How does a nanobody grip a surface that is partly greasy and partly charged? On this bacterial ACT domain-containing protein, the site combines a helix of small nonpolar residues and arginines, a strand with exposed backbone, and an acidic tail.

Target sequence: MIAEPAAKPRTIVVRYEHAIDALDRVASILRRQRVRAEAFTAVASHDRATVQATIMFDSTDKTAARIVALLGRQVGVLAVEDWTSQTEDEADNGDDDSRL

Starting nanobody: QVKLEESGGGLVQAGGSLRLSCAASERLSDSSSVAWFRQAPGAEREFVAVILLRADITYYADSVKGRFTISRDNAKVTVYLQMNNLKREDTAVYFCAVGRRGLVTEKAEGYKYWGQGTQVTVSS

The two are predicted to dock like this:
Amino acid sequence: MIAEPAAKPRTIVVRYEHAIDALDRVASILRRQRVRAEAFTAVASHDRATVQATIMFDSTDKTAARIVALLGRQVGVLAVEDWTSQTEDEADNGDDDSRL
Amino acid sequence: QVKLEESGGGLVQAGGSLRLSCAASERLSDSSSVAWFRQAPGAEREFVAVILLRADITYYADSVKGRFTISRDNAKVTVYLQMNNLKREDTAVYFCAVGRRGLVTEKAEGYKYWGQGTQVTVSS
Repeated sequence: MIAEPAAKPRTIVVRYEHAIDALDRVASILRRQRVRAEAFTAVASHDRATVQATIMFDSTDKTAARIVALLGRQVGVLAVEDWTSQTEDEADNGDDDSRL
Repeated sequence: QVKLEESGGGLVQAGGSLRLSCAASERLSDSSSVAWFRQAPGAEREFVAVILLRADITYYADSVKGRFTISRDNAKVTVYLQMNNLKREDTAVYFCAVGRRGLVTEKAEGYKYWGQGTQVTVSS
């Protein structure tokens, strides 16, 4: 086994269409990437057309980026973002709209 | 506010190659993503490719996979789209877009920051 970069807590936000099988498809990505979700919260939009899920898990940067990309390619997924930098090592350095 | 400028478009014969550039007005954050979309006349913008800058993870639309390669410079100011074995159906205006927080979506309306586009025309 090669020494790996340290895993750290990640927060990923996914918005997806409110379909019966959508949650299962999202969860399946986590399982296939062999990550354990430490938190999973899904809240439907006011008009109930979409769902926003917040998912927390430990992983390396590479695994987190891979999960973001895989989720973003799923049918019915509208957007995926990594919100980890808001709470961890990231300072005011261009991660949100006000600093781009 | 970051500004984006595409370049490198032009007229090319089928089977040829072009390299597009997307230049940002300032260094992009490691947590950014950069996507290419294209728009043929009378069509909606279509996803082409995306790169997540933190880990250089890339994804491509099925129609361009194996022919197009997205990459970036070490300074993270310019993202490239290398287009090989071009086909008539690749004719379009190509746009780059930047996403905060590693945004990935194939829906054009999910991106807020866009360049002006560069025309690619592939002749038979």

Every structure here is computed, and every verdict on binding comes from a predicted score rather than a measurement. Numbering is sequential along each chain, with no antibody scheme. Each mutant is built from, and compared with, the incumbent, the best design so far.

## Position 54

What does p.Arg54Val do in CDR2? It is predicted to weaken binding, so the starting design stays. The binder's Arg54 lies against the target's Asp61, whereas the mutant cannot be placed reliably. Losing a positive charge beside an acid may contribute.

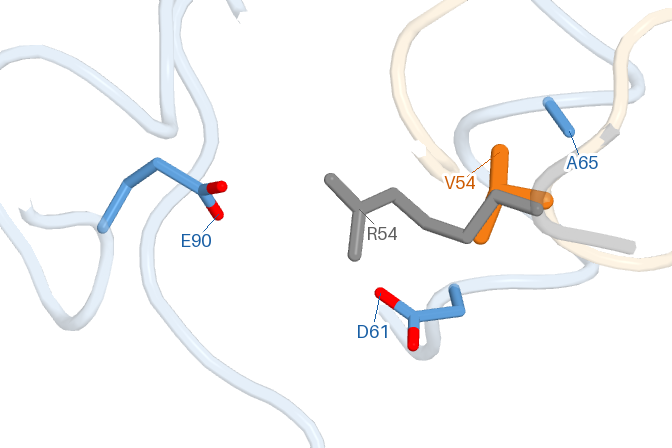
The p.Arg54Val mutant laid onto the earlier pose near target Asp61 and Ala65, with the old side chain gray, the new one orange and target residues blue. Dashes in these pictures mark polar contacts in a single prediction; the text goes by what most predictions agree on, which may be fewer bonds.

## Positions 54, 57 and 102

How does p.Arg54Val/p.Ile57Tyr/p.Gly102Ser fare? It is superior by the score and becomes the incumbent. The pose shifts, with Val54 against the target's Asp61. In CDR2, Ile57 met only the target's Ala65, while Tyr57 also covers Arg66 and Ala69. Ser102 in CDR3 only grazes the target. The broader ring plausibly helps, but no mutant isolates it.

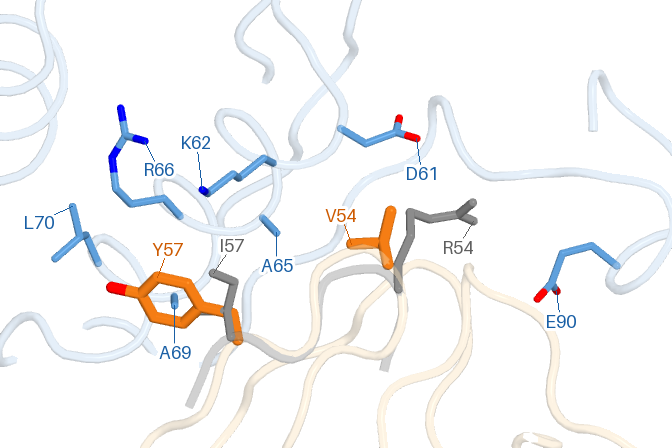
The p.Ile57Tyr and p.Arg54Val mutations with target Asp61, Ala65, Arg66 and Ala69.

## Position 104

Does p.Val104Met in CDR3 make a difference? The score is essentially unchanged, and the incumbent stays. Valine rests on the target's Val68; methionine adds Ala69 and Gly72 and keeps the backbone hydrogen bond to Val80. The cost of ordering a flexible chain may offset its reach.

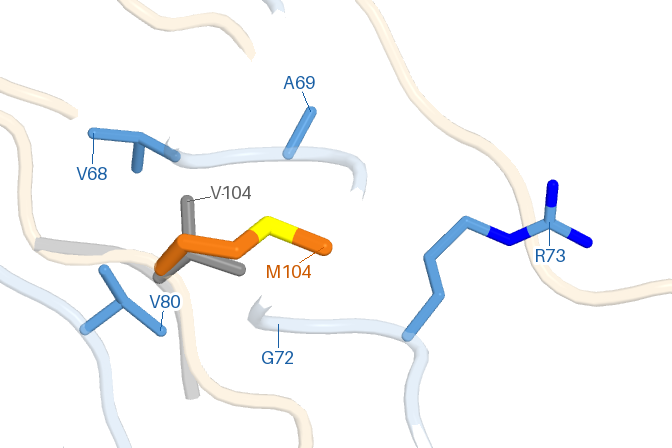
The p.Val104Met mutation with target Val68, Ala69, Gly72 and Val80.

## Position 101

What follows from p.Arg101Gly in CDR3? It is predicted to impair binding severely. The binder's Arg101 lies along the target's Glu81, Trp83 and Gln86, forms salt bridges with Glu81 and Glu90, and hydrogen-bonds to Gln86 and, backbone to backbone, to Asp82. Glycine removes the entire side chain, and no dependable pose emerges.

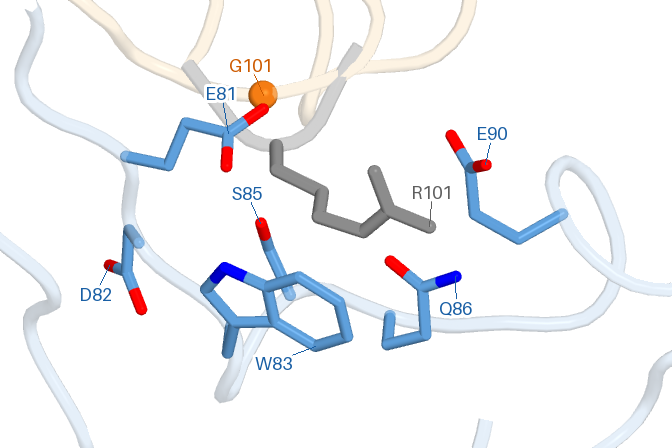
The p.Arg101Gly mutant laid onto the earlier pose near target Glu81, Trp83 and Glu90.

## Asparagine at 101

And p.Arg101Asn? This mutant is far inferior by the score, with an uncertain pose. Asparagine can hydrogen-bond, but it is short and neutral, so it probably cannot both cover the target's Trp83 and engage the nearby acids.

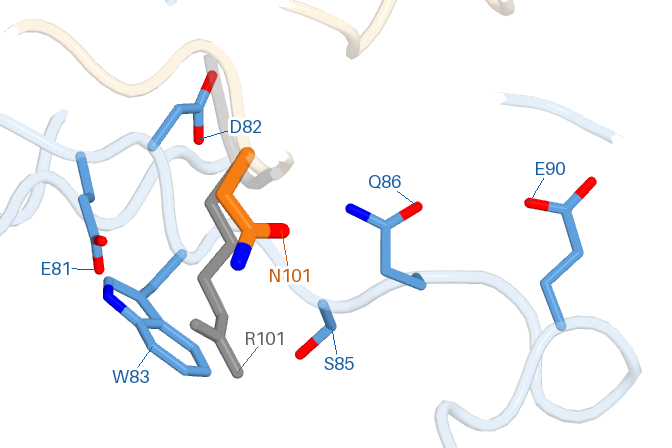
The p.Arg101Asn mutation with target Glu81, Trp83 and Gln86.

## Position 29

How does p.Ser29Thr in CDR1 compare? It scores about level and is not retained. Serine just brushes the target's Asp89, and threonine makes no lasting contact, so little seems to be at stake.

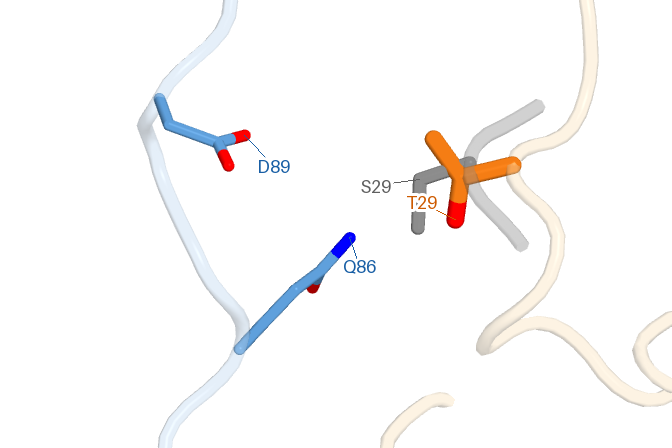
The p.Ser29Thr mutation with target Gln86 and Asp89.

## Positions 100, 104 and 107

What comes of p.Arg100Lys/p.Val104Leu/p.Lys107Arg in CDR3? The trio is predicted to diminish binding and is dropped. Lys100 touches the target's Asp92 without arginine's salt bridge. Leu104 trades the target's Val68 for Ala69 and Gly72. Arg107 leans on the target's Leu78 but approaches the like-charged Arg15. Binder Leu52 also leaves target Ala65. Any of these could contribute.

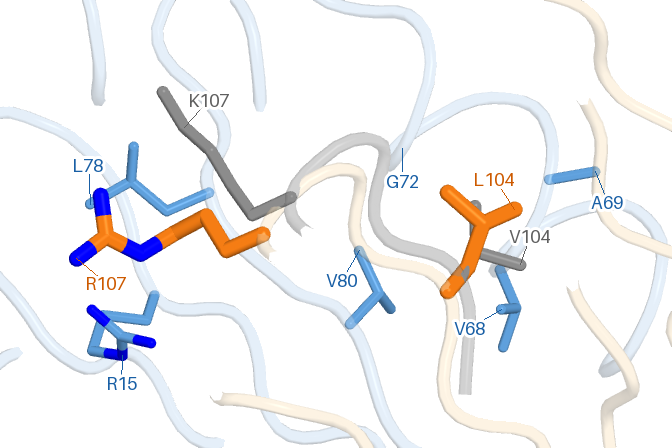
The p.Val104Leu and p.Lys107Arg mutations with target Arg15, Val68, Ala69, Gly72 and Leu78.

## Position 57

What is the effect of p.Tyr57Trp? It is predicted to weaken binding greatly. Tyrosine lies over the target's Ala65, Arg66 and Ala69, but the tryptophan mutant has no reliable placement. Its larger ring system may not fit against this helix.

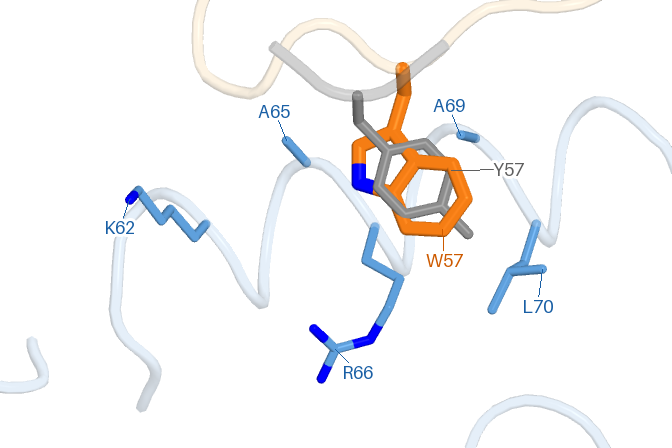
The p.Tyr57Trp mutation with target Ala65, Arg66 and Ala69.

## Lysine at 101

Where does p.Arg101Lys land? It is much inferior by the score, and its pose is unresolved. Lysine keeps the charge, so charge alone seems insufficient. Arginine's flat guanidinium group may be needed to lie against the target's Trp83 while pairing with Glu81.

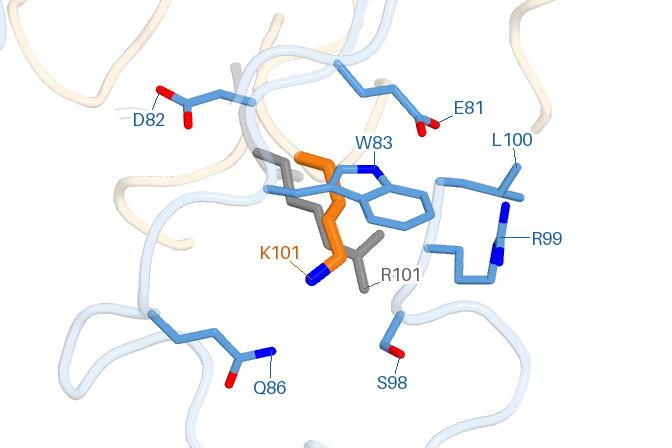
The p.Arg101Lys mutation with target Glu81, Asp82 and Trp83.

## Position 59

Does p.Tyr59Trp in CDR2 shift the prediction? It makes no appreciable difference, so tyrosine stays. Either ring rests against the target's Arg73, and the larger one finds no new partner.

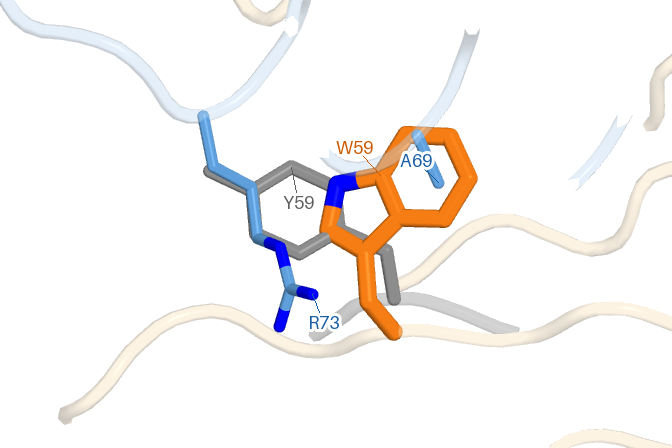
The p.Tyr59Trp mutation with target Ala69 and Arg73.

## Position 103

What about p.Leu103Ile in CDR3? It is predicted to impair binding and is set aside. Leucine sits against the target's Glu81; the isoleucine mutant cannot be positioned with confidence. Branching nearer the backbone may disturb the loop's fit along the target strand.

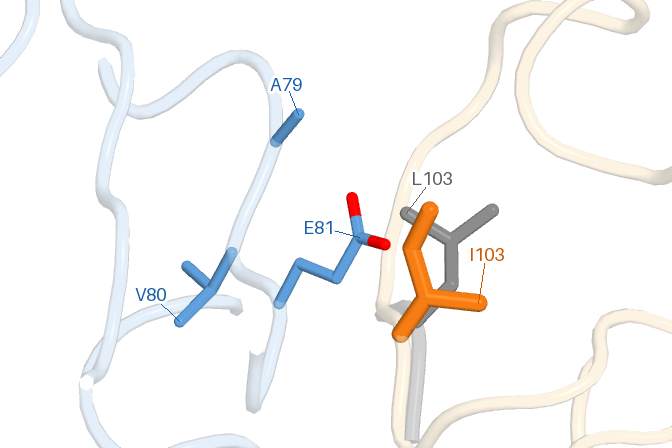
The p.Leu103Ile mutation with target Ala79, Val80 and Glu81.

## Position 100

How does p.Arg100Thr perform? It is inferior by the score. The binder's Arg100 forms a salt bridge with the target's Asp92, while threonine has no stable partner. The backbone hydrogen bond to the target's Asp82 also passes from binder Arg101 to Ser102, suggesting that the loop adjusts as the charge pair is lost.

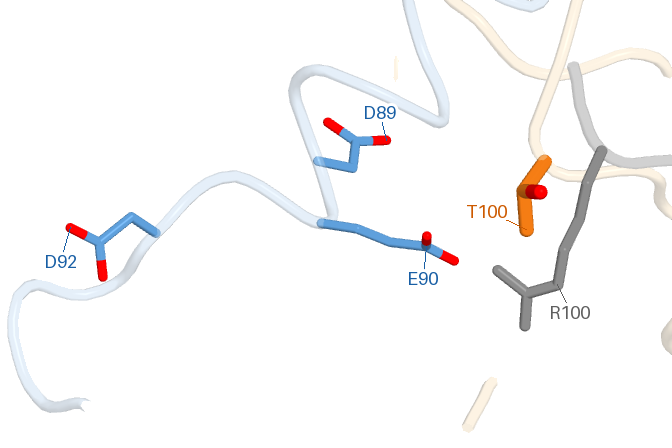
The p.Arg100Thr mutation with target Asp89, Glu90 and Asp92.

## Positions 57, 101 and 102

What happens with p.Tyr57Arg/p.Arg101Ala/p.Ser102Phe? The combination is predicted to diminish binding sharply, and no trustworthy pose is found. It removes the binder's ring from the target helix, strips away the Arg101 side chain and adds bulk beside the target strand. Losing Arg101 could suffice, judging by earlier mutants, but the effects cannot be separated.

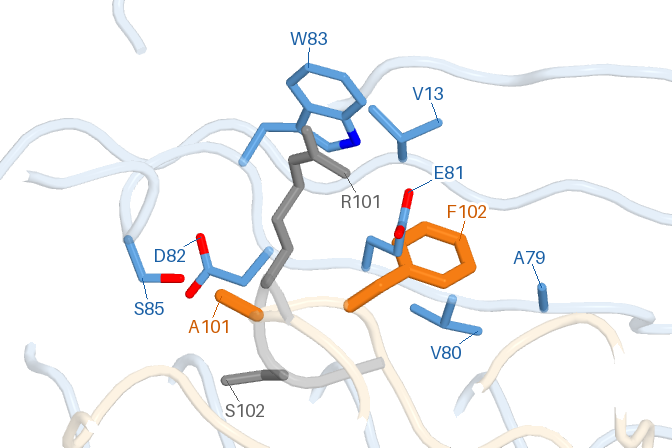
The p.Arg101Ala and p.Ser102Phe mutations laid onto the earlier pose near target Val80, Glu81, Asp82 and Trp83.

## Phenylalanine at 104

What does p.Val104Phe bring? It is predicted to boost binding greatly, making this the new incumbent. Where valine rested on the target's Val68, phenylalanine spans Val68, Ala69, Gly72 and Arg73, keeping the backbone bond to Val80. Binder Lys107 also settles onto target Leu78. Since methionine covered much of this patch without benefit, the rigid, flat ring and its reach to Arg73 probably matter.

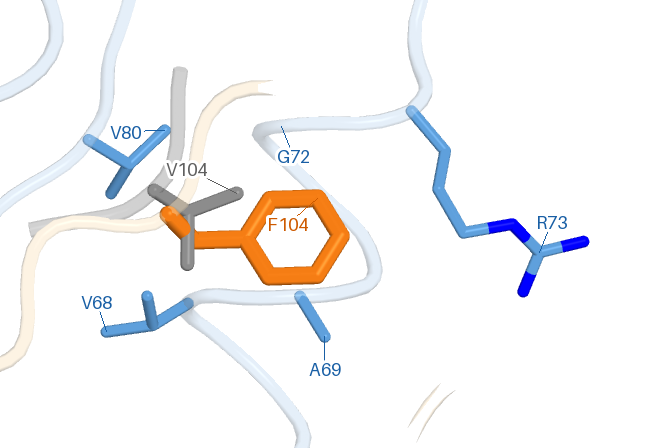
The p.Val104Phe mutation with target Val68, Ala69, Gly72, Arg73 and Val80.

## Position 106

How does p.Glu106Leu in CDR3 turn out? It is predicted to improve binding and joins the incumbent. The binder's Glu106 formed a salt bridge with the target's Arg73 in the starting design, but by now only skims it. Leucine lightly touches Gly72 and Arg73. Such faint contacts do not explain the gain well, though a nonpolar group may suit this edge.

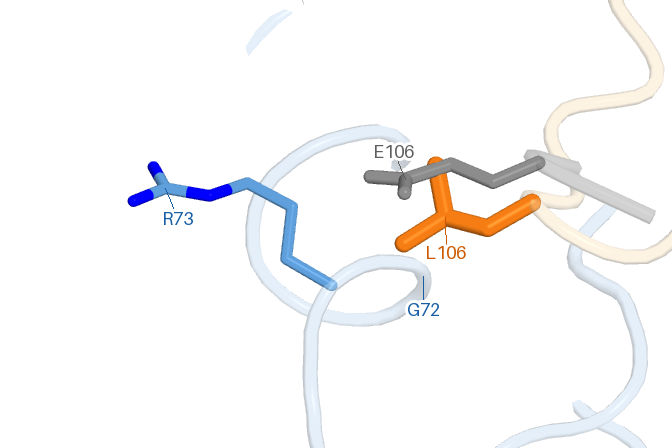
The p.Glu106Leu mutation with target Gly72 and Arg73.

## Positions 28, 101 and 103

What results from p.Leu28Ile/p.Arg101Phe/p.Leu103Ile? By the score it is far inferior, with no credible pose. In the incumbent, CDR1's Leu28 meets the target's Leu100, Arg101 pairs with the target's Glu81, and Leu103 rests on that same glutamate. Phenylalanine cannot form the salt bridge, and Ile103 was unfavorable alone, but each mutation's share is unknown.

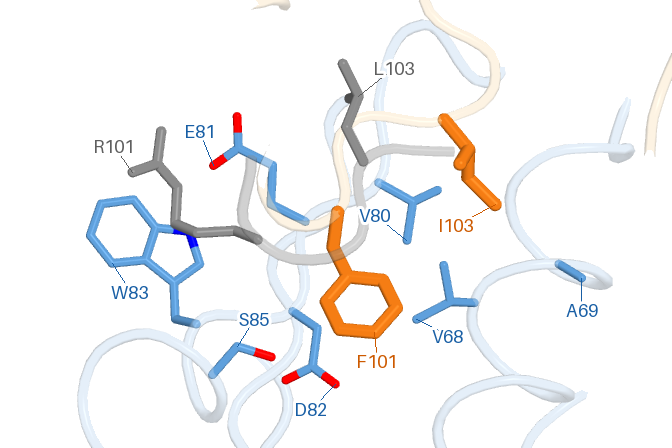
The p.Arg101Phe and p.Leu103Ile mutations with target Val80, Glu81, Asp82 and Trp83.

## Serine at 106

What does p.Leu106Ser do? It is predicted to weaken binding substantially, so leucine stays. Serine loses the light touch on the target's Gly72 and Arg73. Binder Phe104 also loses the target's Val68, which binder Leu52 now meets. Leucine may therefore help indirectly, by keeping the phenylalanine seated.

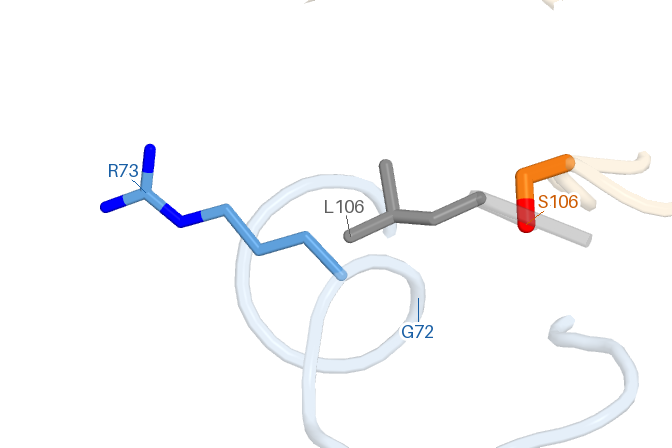
The p.Leu106Ser mutation with target Gly72 and Arg73.

## What this target wants

The best design carries p.Arg54Val/p.Ile57Tyr/p.Gly102Ser/p.Val104Phe/p.Glu106Leu and is far superior to the start by the score.

Final nanobody: QVKLEESGGGLVQAGGSLRLSCAASERLSDSSSVAWFRQAPGAEREFVAVILLVADYTYYADSVKGRFTISRDNAKVTVYLQMNNLKREDTAVYFCAVGRRSLFTLKAEGYKYWGQGTQVTVSS

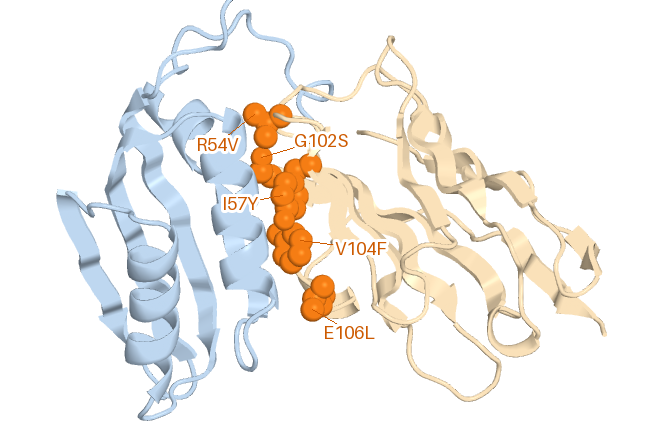
The final complex, with the target pale blue, the binder pale orange and the side chains that differ from the start as orange spheres.

The predictions favor a CDR3 that hydrogen-bonds to the backbone of the target's Leu78, Val80 and Asp82 through binder positions 105, 104 and 101. They favor arginine at binder position 101, against the target's Glu81 and Trp83, and phenylalanine at 104, across the helix from Val68 to Arg73. Leucine is preferred at binder positions 103 and 106, and arginine at 100, near the target's acidic tail. In CDR2, tyrosine at 57 suits the target's Ala65, Arg66 and Ala69, while either tyrosine or tryptophan serves at 59.

In the binder, the predictions argue against replacing Arg101, even with lysine, and against tryptophan at 57, isoleucine at 103, threonine at 100 and serine at 106. Valine at 54 is favored only in company with the mutations at 57 and 102. Matching a residue's charge or greasiness is not enough here, because its shape also appears to count.